The target was a DUF1573 domain-containing protein from Fipvunavirus, possibly a single domain of it, and the binder was a 118-residue nanobody. All structures and binding effects here were model predictions, and experiments might show otherwise.

Target sequence: MENWINKVLKVGNIRQNKILPLSFVATPYIKEITLIVPGCGCTTCEYDDKKRMLNVVFKTGNIPNHIIGNQEFSKIITVVYKDGSQDELFINGIKLRE

Starting nanobody: QVQLVETGGGLVQPGGSLKLSCAASGSTSNIIVMGWYRQAPGKQRELVATMSYNGQTASEDSVKGRFTISRDNAKNTVYLQMNSLKPEDTAVYYCNAPSGYRRRASYWGQGTQVTVSS

Computed backbone of the complex, before any changes:
Amino acid sequence: MENWINKVLKVGNIRQNKILPLSFVATPYIKEITLIVPGCGCTTCEYDDKKRMLNVVFKTGNIPNHIIGNQEFSKIITVVYKDGSQDELFINGIKLRE
Amino acid sequence: QVQLVETGGGLVQPGGSLKLSCAASGSTSNIIVMGWYRQAPGKQRELVATMSYNGQTASEDSVKGRFTISRDNAKNTVYLQMNSLKPEDTAVYYCNAPSGYRRRASYWGQGTQVTVSS
Repeated sequence: MENWINKVLKVGNIRQNKILPLSFVATPYIKEITLIVPGCGCTTCEYDDKKRMLNVVFKTGNIPNHIIGNQEFSKIITVVYKDGSQDELFINGIKLRE
Repeated sequence: QVQLVETGGGLVQPGGSLKLSCAASGSTSNIIVMGWYRQAPGKQRELVATMSYNGQTASEDSVKGRFTISRDNAKNTVYLQMNSLKPEDTAVYYCNAPSGYRRRASYWGQGTQVTVSS
């Protein structure tokens, strides 16, 4: 049984230095969650057990000066379950300099 | 590949203390969570305590206040301090580290026996 409806959010092109609210939707078969671990400080997460939604605030931040042009990104959120298994959720897109 | 090695188990009297260690070796750069599980004979393996690389923790209600999980990131080692031990804590204690994207299976140690008996 799958824990999540979709594990990948493709957000397309988004400007640097923006704040993007996102949600991942859990199935009714979601295992008991013990930890939700974002891979960077650029995301904050709150699981709504009643709605079965992981609500995420994603901050795109700057494109580093040494990178020419736009920057592809893939941000990972790891969900750890009580049985010791995990899922990885992804926020993928292209961060625009302009 | 990651190898997990538990140490610190043994026989103690009720009310006693033990400290378990789990050292991770191998390709450890992608380990973001390490934790402890236990299994008594004839029972299912159950969570004891788990800790993320950024210090978030979770533990079972039955051990809260008695067991403390801690971590030494420089050594890729997680510890379980077990105080006020009870006979019901008797089990094999396993270290666990979930694997990253390309490896869906968790890594498990071989286990260390903890026996709490008079």

Residues are numbered sequentially along each chain, not by an antibody scheme.

The starting design sat across target strands spanning T34 to P38 and T78 to E88, including the loop at K82 and D83. In CDR1, I32 rested on target T78, and V33 on target L35 and V80. In CDR2, T50, S52 and A58 lay against target L35, V37 and T34 respectively, while Y53 and Q56 hydrogen-bonded to the backbone of target P38 and I36.

The framework met the loop. Binder Y37 hydrogen-bonded to the backbone of target K82 and G84, and the same lysine lay against binder L47 and formed a salt bridge with binder E60. In CDR3, P98 rested on target Q86, the backbones of S99 and Y101 hydrogen-bonded to target Q86 and E88, and S106 bonded to the backbone of target G84. Binder Y101 also touched target F90, and binder R104 lay near target K7.

## Round 1: R104Y

The R104Y variant was predicted to lose affinity relative to the starting design. This CDR3 arginine had been close to the like charge of target K7, so a neutral side chain might have been expected to help. The variant could not be placed on the target with confidence, however, and the contacts did not explain the loss. The starting design remained the current lead.

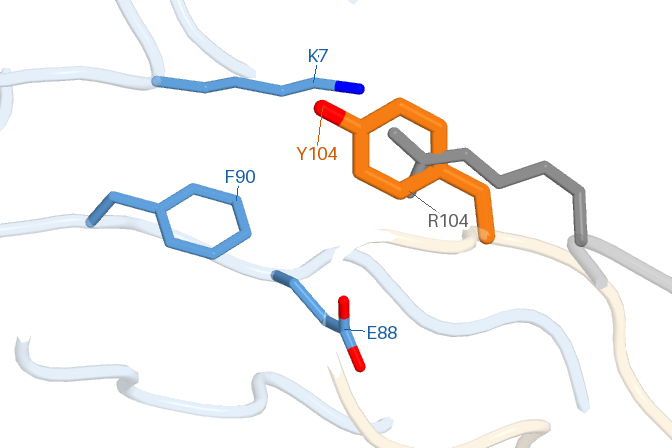
R104Y near target K7, E88 and F90, with the old side chain in gray, the new one in orange and target residues in blue. Only one of the repeated predictions is pictured each time, with dashes for its possible hydrogen bonds; the description keeps to bonds found in a majority of the models.

## Round 2: I32V

Following I32V, the complex showed improved predicted binding. In CDR1, isoleucine had rested on target T78, whereas valine met both T78 and V37. Valine keeps the branch near the backbone but is one carbon smaller, which may have let it settle between the two residues. Binder Y101 lost its contact with target F90, yet the variant became the current lead.

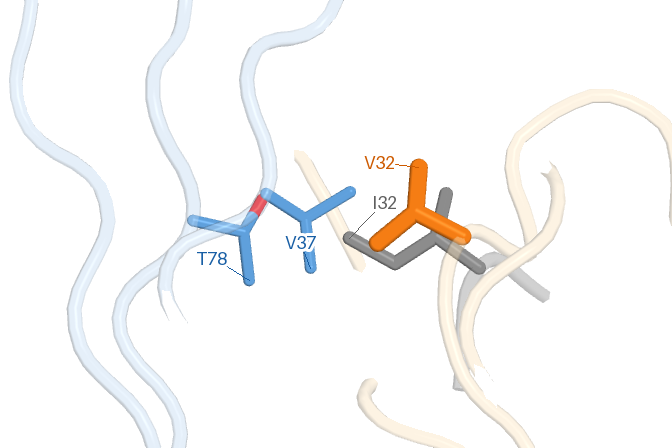
I32V with target V37 and T78.

## Round 3: S99V

Bearing S99V, the binder was predicted to bind with about the same strength. In the current lead this CDR3 serine only grazed target Q86, and valine did likewise, so the extra nonpolar surface apparently found little to cover. Binder Y101 gained a contact with target E88, to no evident benefit. The replacement was not kept.

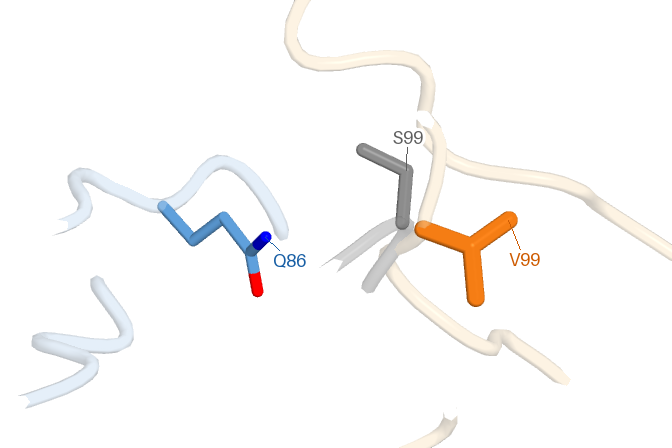
S99V beside target Q86.

## Round 4: V33P and Y53R

The model indicated that V33P and Y53R together greatly weakened the interface. In the current lead, V33 of CDR1 lay against target V37 and V80, while Y53 of CDR2 rested on target V37 and bonded to the backbone of P38. The variant had no reliable placement. Proline may have distorted CDR1, or arginine may have brought an unwelcome charge to a nonpolar patch, but the effects could not be separated. Both were discarded.

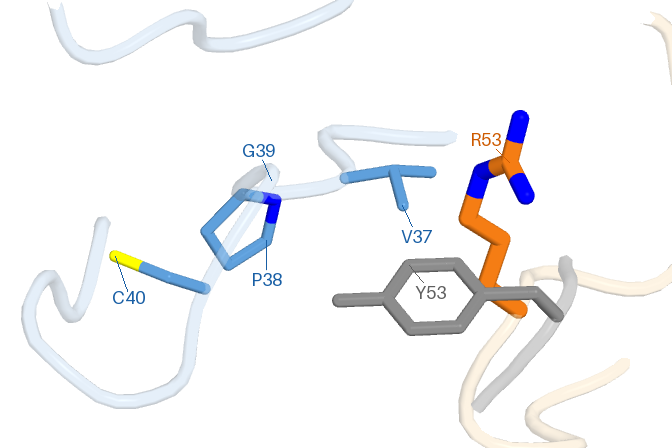
Y53R near target V37, P38, G39 and C40, with the variant laid onto the earlier design's pose.

## Round 5: P98A

Compared with the current lead, P98A produced much looser predicted binding. The CDR3 proline had rested on target Q86, and with alanine the binding position became uncertain. Proline both offers a nonpolar ring and restricts the backbone, so the replacement probably cost contact surface, loop shape or both. Proline stayed.

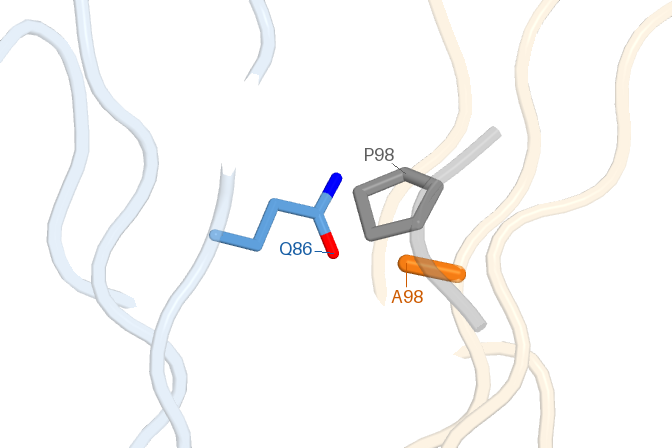
P98A beside target Q86.

## Round 6: S52R and R102I

The variant with S52R and R102I lost a great deal of predicted affinity. S52 of CDR2 had sat against target V37, whereas R102 of CDR3 had no consistent partner. No dependable complex emerged. A long, charged arginine in the serine's place was a plausible cause, though a contribution from R102I could not be excluded. Neither was kept.

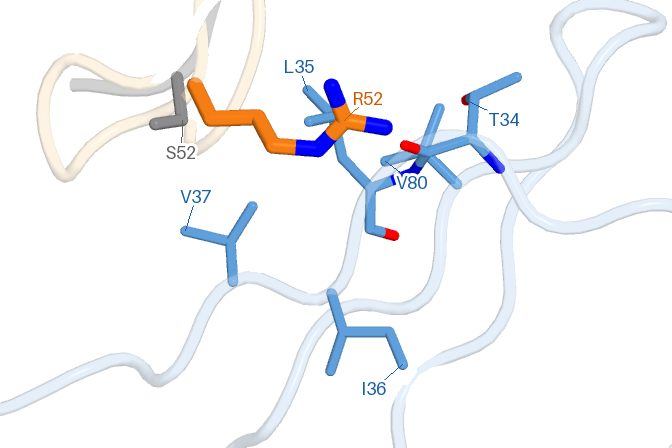
S52R near target T34, L35, I36, V37 and V80, with the variant laid onto the earlier design's pose.

## Round 7: S52A

Following S52A, the modelled complex showed improved binding. Alanine sat against target V37 as serine had, and neighboring binder Y53 gained a hydrogen bond to the backbone of target G39. Removing the hydroxyl left a small, nonpolar side chain, which likely suited the valine surface better. This variant became the current lead.

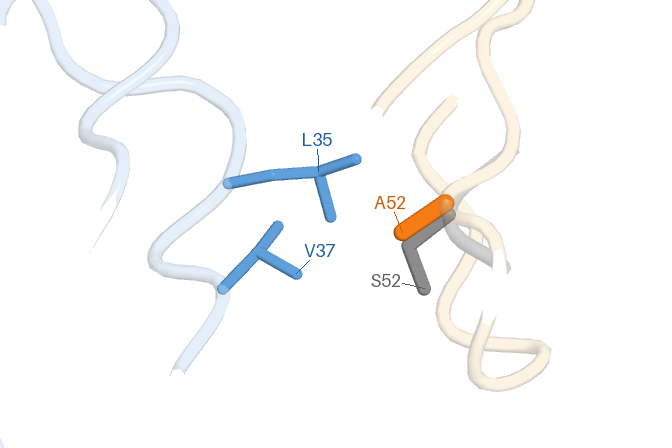
S52A with target L35 and V37.

## Round 8: T57F and S99V

Bearing T57F and S99V, the binder was predicted to bind the target more strongly. Phenylalanine in CDR2 only brushed target L35, as threonine had. Serine 99 in CDR3 had by now no regular contact, and valine grazed target Q86. The clearer changes lay elsewhere, as binder P98 gained contacts with target G84 and S85 while binder A58 left target T34.

This suggested a small shift in how the binder sat. S99V alone had been neutral on an earlier lead, but T57F was not tried alone, so neither could be given the credit. Both were carried forward.

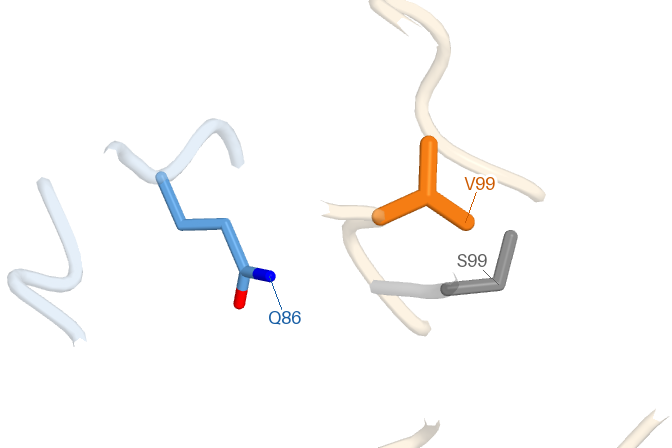
S99V, made together with T57F, beside target Q86.

## Round 9: N96R

According to the model, N96R severely weakened the interface. The asparagine, at the base of CDR3, had lain against target G84, and the arginine variant could not be positioned reliably. Glycine lets a partner approach the backbone closely, so there may have been no room for arginine, even with the acidic target D83 next door. The current lead stood.

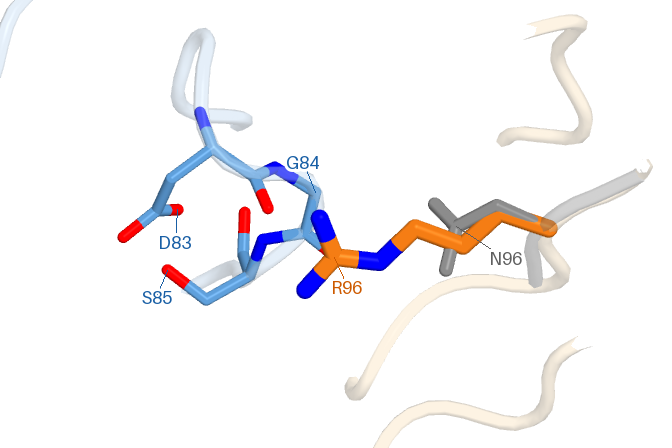
N96R near target D83, G84 and S85, with the variant laid onto the earlier design's pose.

## Round 10: V32L

Against the current lead, V32L produced far looser predicted binding. Valine had met both target V37 and T78, but leucine only skimmed T78, and binder P98 lost its contacts with target G84 and S85. Leucine is as nonpolar as valine but longer and branched farther out, so shape was the likely problem, with effects reaching CDR3. Valine was retained.

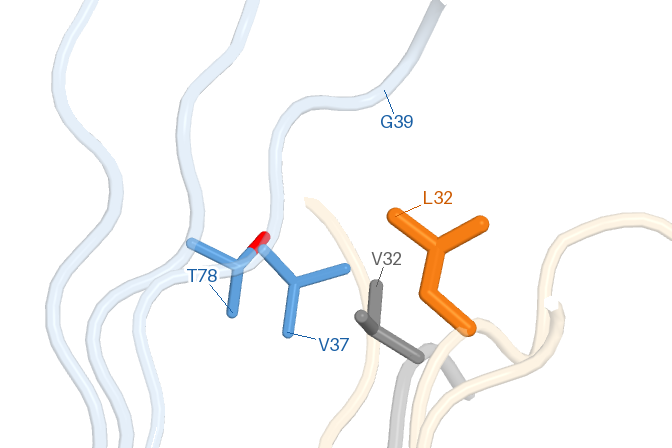
V32L with target V37, G39 and T78.

## Round 11: F57Y

The F57Y variant roughly kept its predicted affinity. Both rings made only glancing contact with target L35, and the added hydroxyl found no evident partner. This CDR2 position seemed peripheral enough to accept either, and phenylalanine stayed.

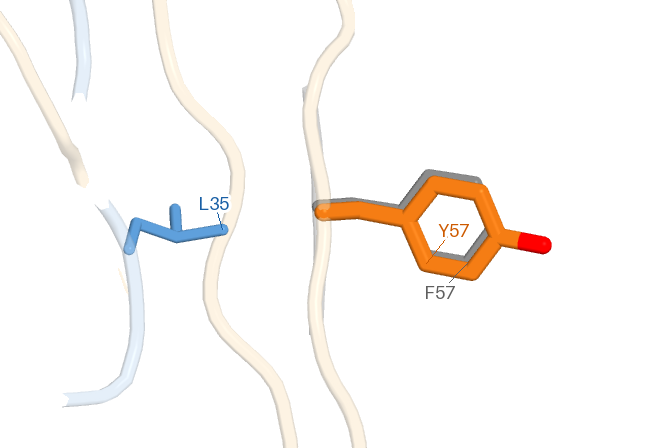
F57Y beside target L35.

## Round 12: Y101F

Following Y101F, predicted binding was essentially unchanged. The CDR3 tyrosine had just brushed target E88, whereas phenylalanine lay against both E88 and F90. The fuller contact brought no clear gain, suggesting that this edge of the site contributed little. The replacement was not adopted.

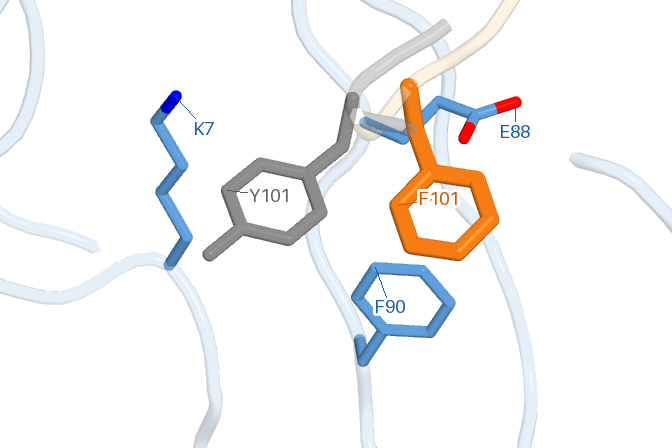
Y101F with target K7, E88 and F90.

## Round 13: Y53T

Bearing Y53T, the binder was expected to bind more strongly. The CDR2 tyrosine had hydrogen-bonded to the backbone of target P38, while threonine made no lasting contact with the target. The contacts did not explain the gain, though it implied that the ring and its hydrogen bond were dispensable. The variant became the current lead.

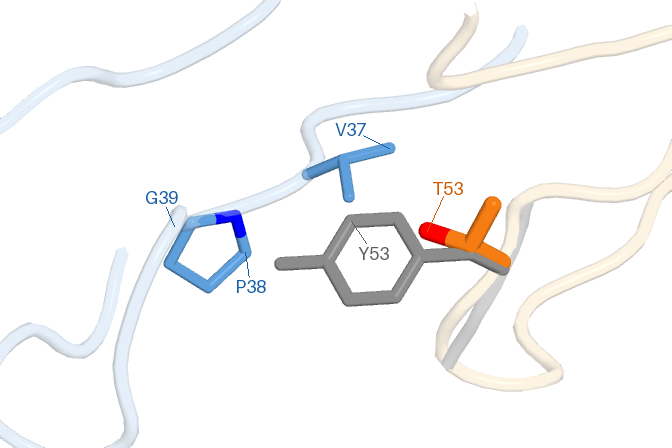
Y53T near target V37, P38 and G39.

## Round 14: V32H

The model said that V32H greatly weakened the interface. Histidine gave up valine's contact with target V37 and only grazed T78, and binder P98 came away from target G84. The resemblance to leucine suggested that this CDR1 site fitted larger side chains poorly, whether polar or not. Valine stayed.

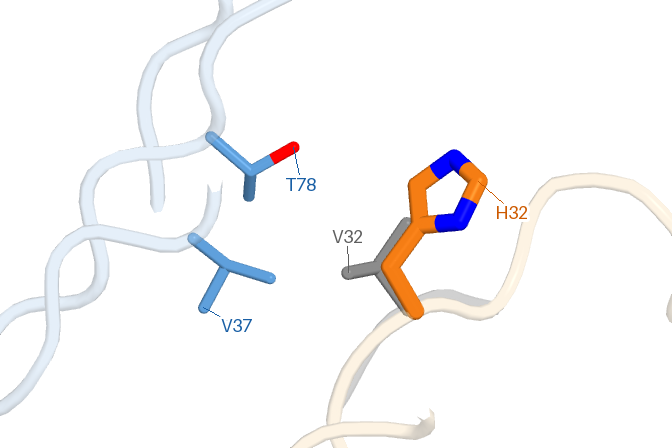
V32H with target V37 and T78.

## Round 15: G100L

Relative to the current lead, G100L produced much looser computed binding. The CDR3 glycine had lightly touched target Q86 and E88, and leucine pressed on E88 alone. Setting a nonpolar group against a carboxylate may have been costly, or the loop may have needed glycine's flexibility and lack of bulk. The replacement was dropped.

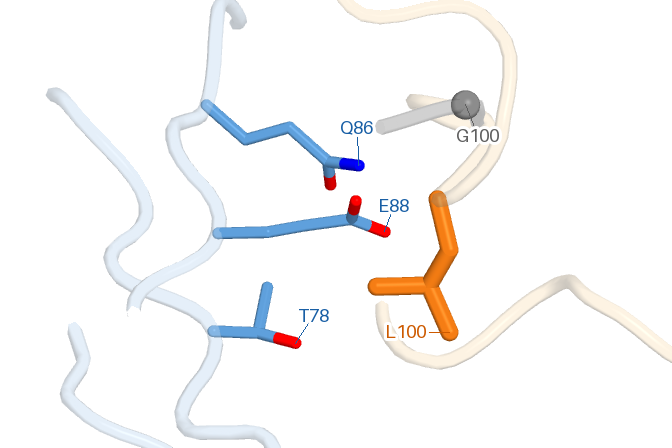
G100L near target T78, Q86 and E88, with the old binder laid onto the new pose.

## Round 16: Y101R

The Y101R variant was predicted to hold about the same affinity. Tyrosine's light touch on target E88 gave way to arginine lying against target F90, with no salt bridge to the glutamate. As with phenylalanine, different contacts at this CDR3 position made little difference, and the current lead was unchanged.

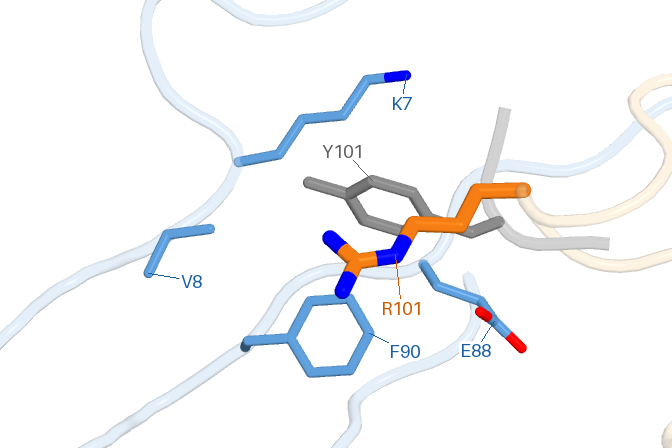
Y101R with target K7, V8, E88 and F90.

## The final design

The best design came from round 13 and carried I32V, S52A, Y53T, T57F and S99V. It was predicted to bind far better than the start, with a confidently modelled interface.

Final nanobody: QVQLVETGGGLVQPGGSLKLSCAASGSTSNIVVMGWYRQAPGKQRELVATMATNGQFASEDSVKGRFTISRDNAKNTVYLQMNSLKPEDTAVYYCNAPVGYRRRASYWGQGTQVTVSS

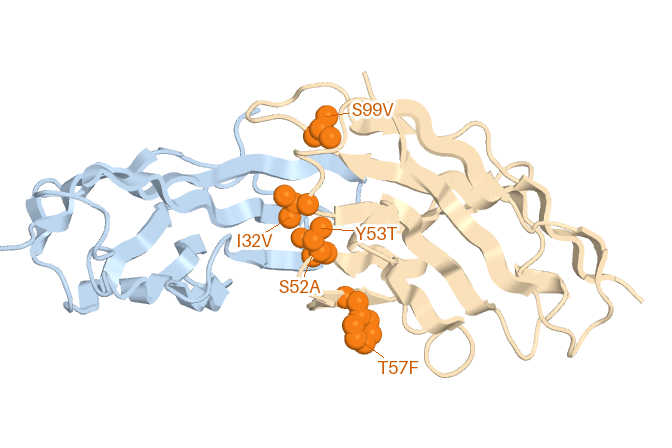
The whole final complex, with the target in pale blue, the binder in pale orange and side chains that differ from the start as orange spheres.

## What the predictions favored

On the target surface formed by L35, V37, T78 and V80, the predictions favored compact, mostly nonpolar binder side chains. Valine was the best tried at position 32, and alanine at 52, alongside V33 and T50. Position 53 did better with threonine than tyrosine.

Along target G84 to Q86, they favored proline at binder position 98 and asparagine at 96, which in the final design hydrogen-bonded to the G84 backbone. Glycine was preferred at binder position 100. Binder Y37, L47, E60 and S106 held the region from target K82 to G84, and binder Q56 bonded to the backbone of target I36. These contacts were present at both start and finish, but no replacement tested them.

Binder position 57 accepted phenylalanine or tyrosine, and 101 accepted either of those or arginine. Valine at 99 was neutral alone and part of a gain when paired with T57F. The predictions argued against leucine or histidine at 32, arginine at 96, alanine at 98, leucine at 100 and tyrosine at 104, as well as the pairs V33P with Y53R and S52R with R102I. Overall, they favored a close fit of small side chains over added bulk at the center of the site.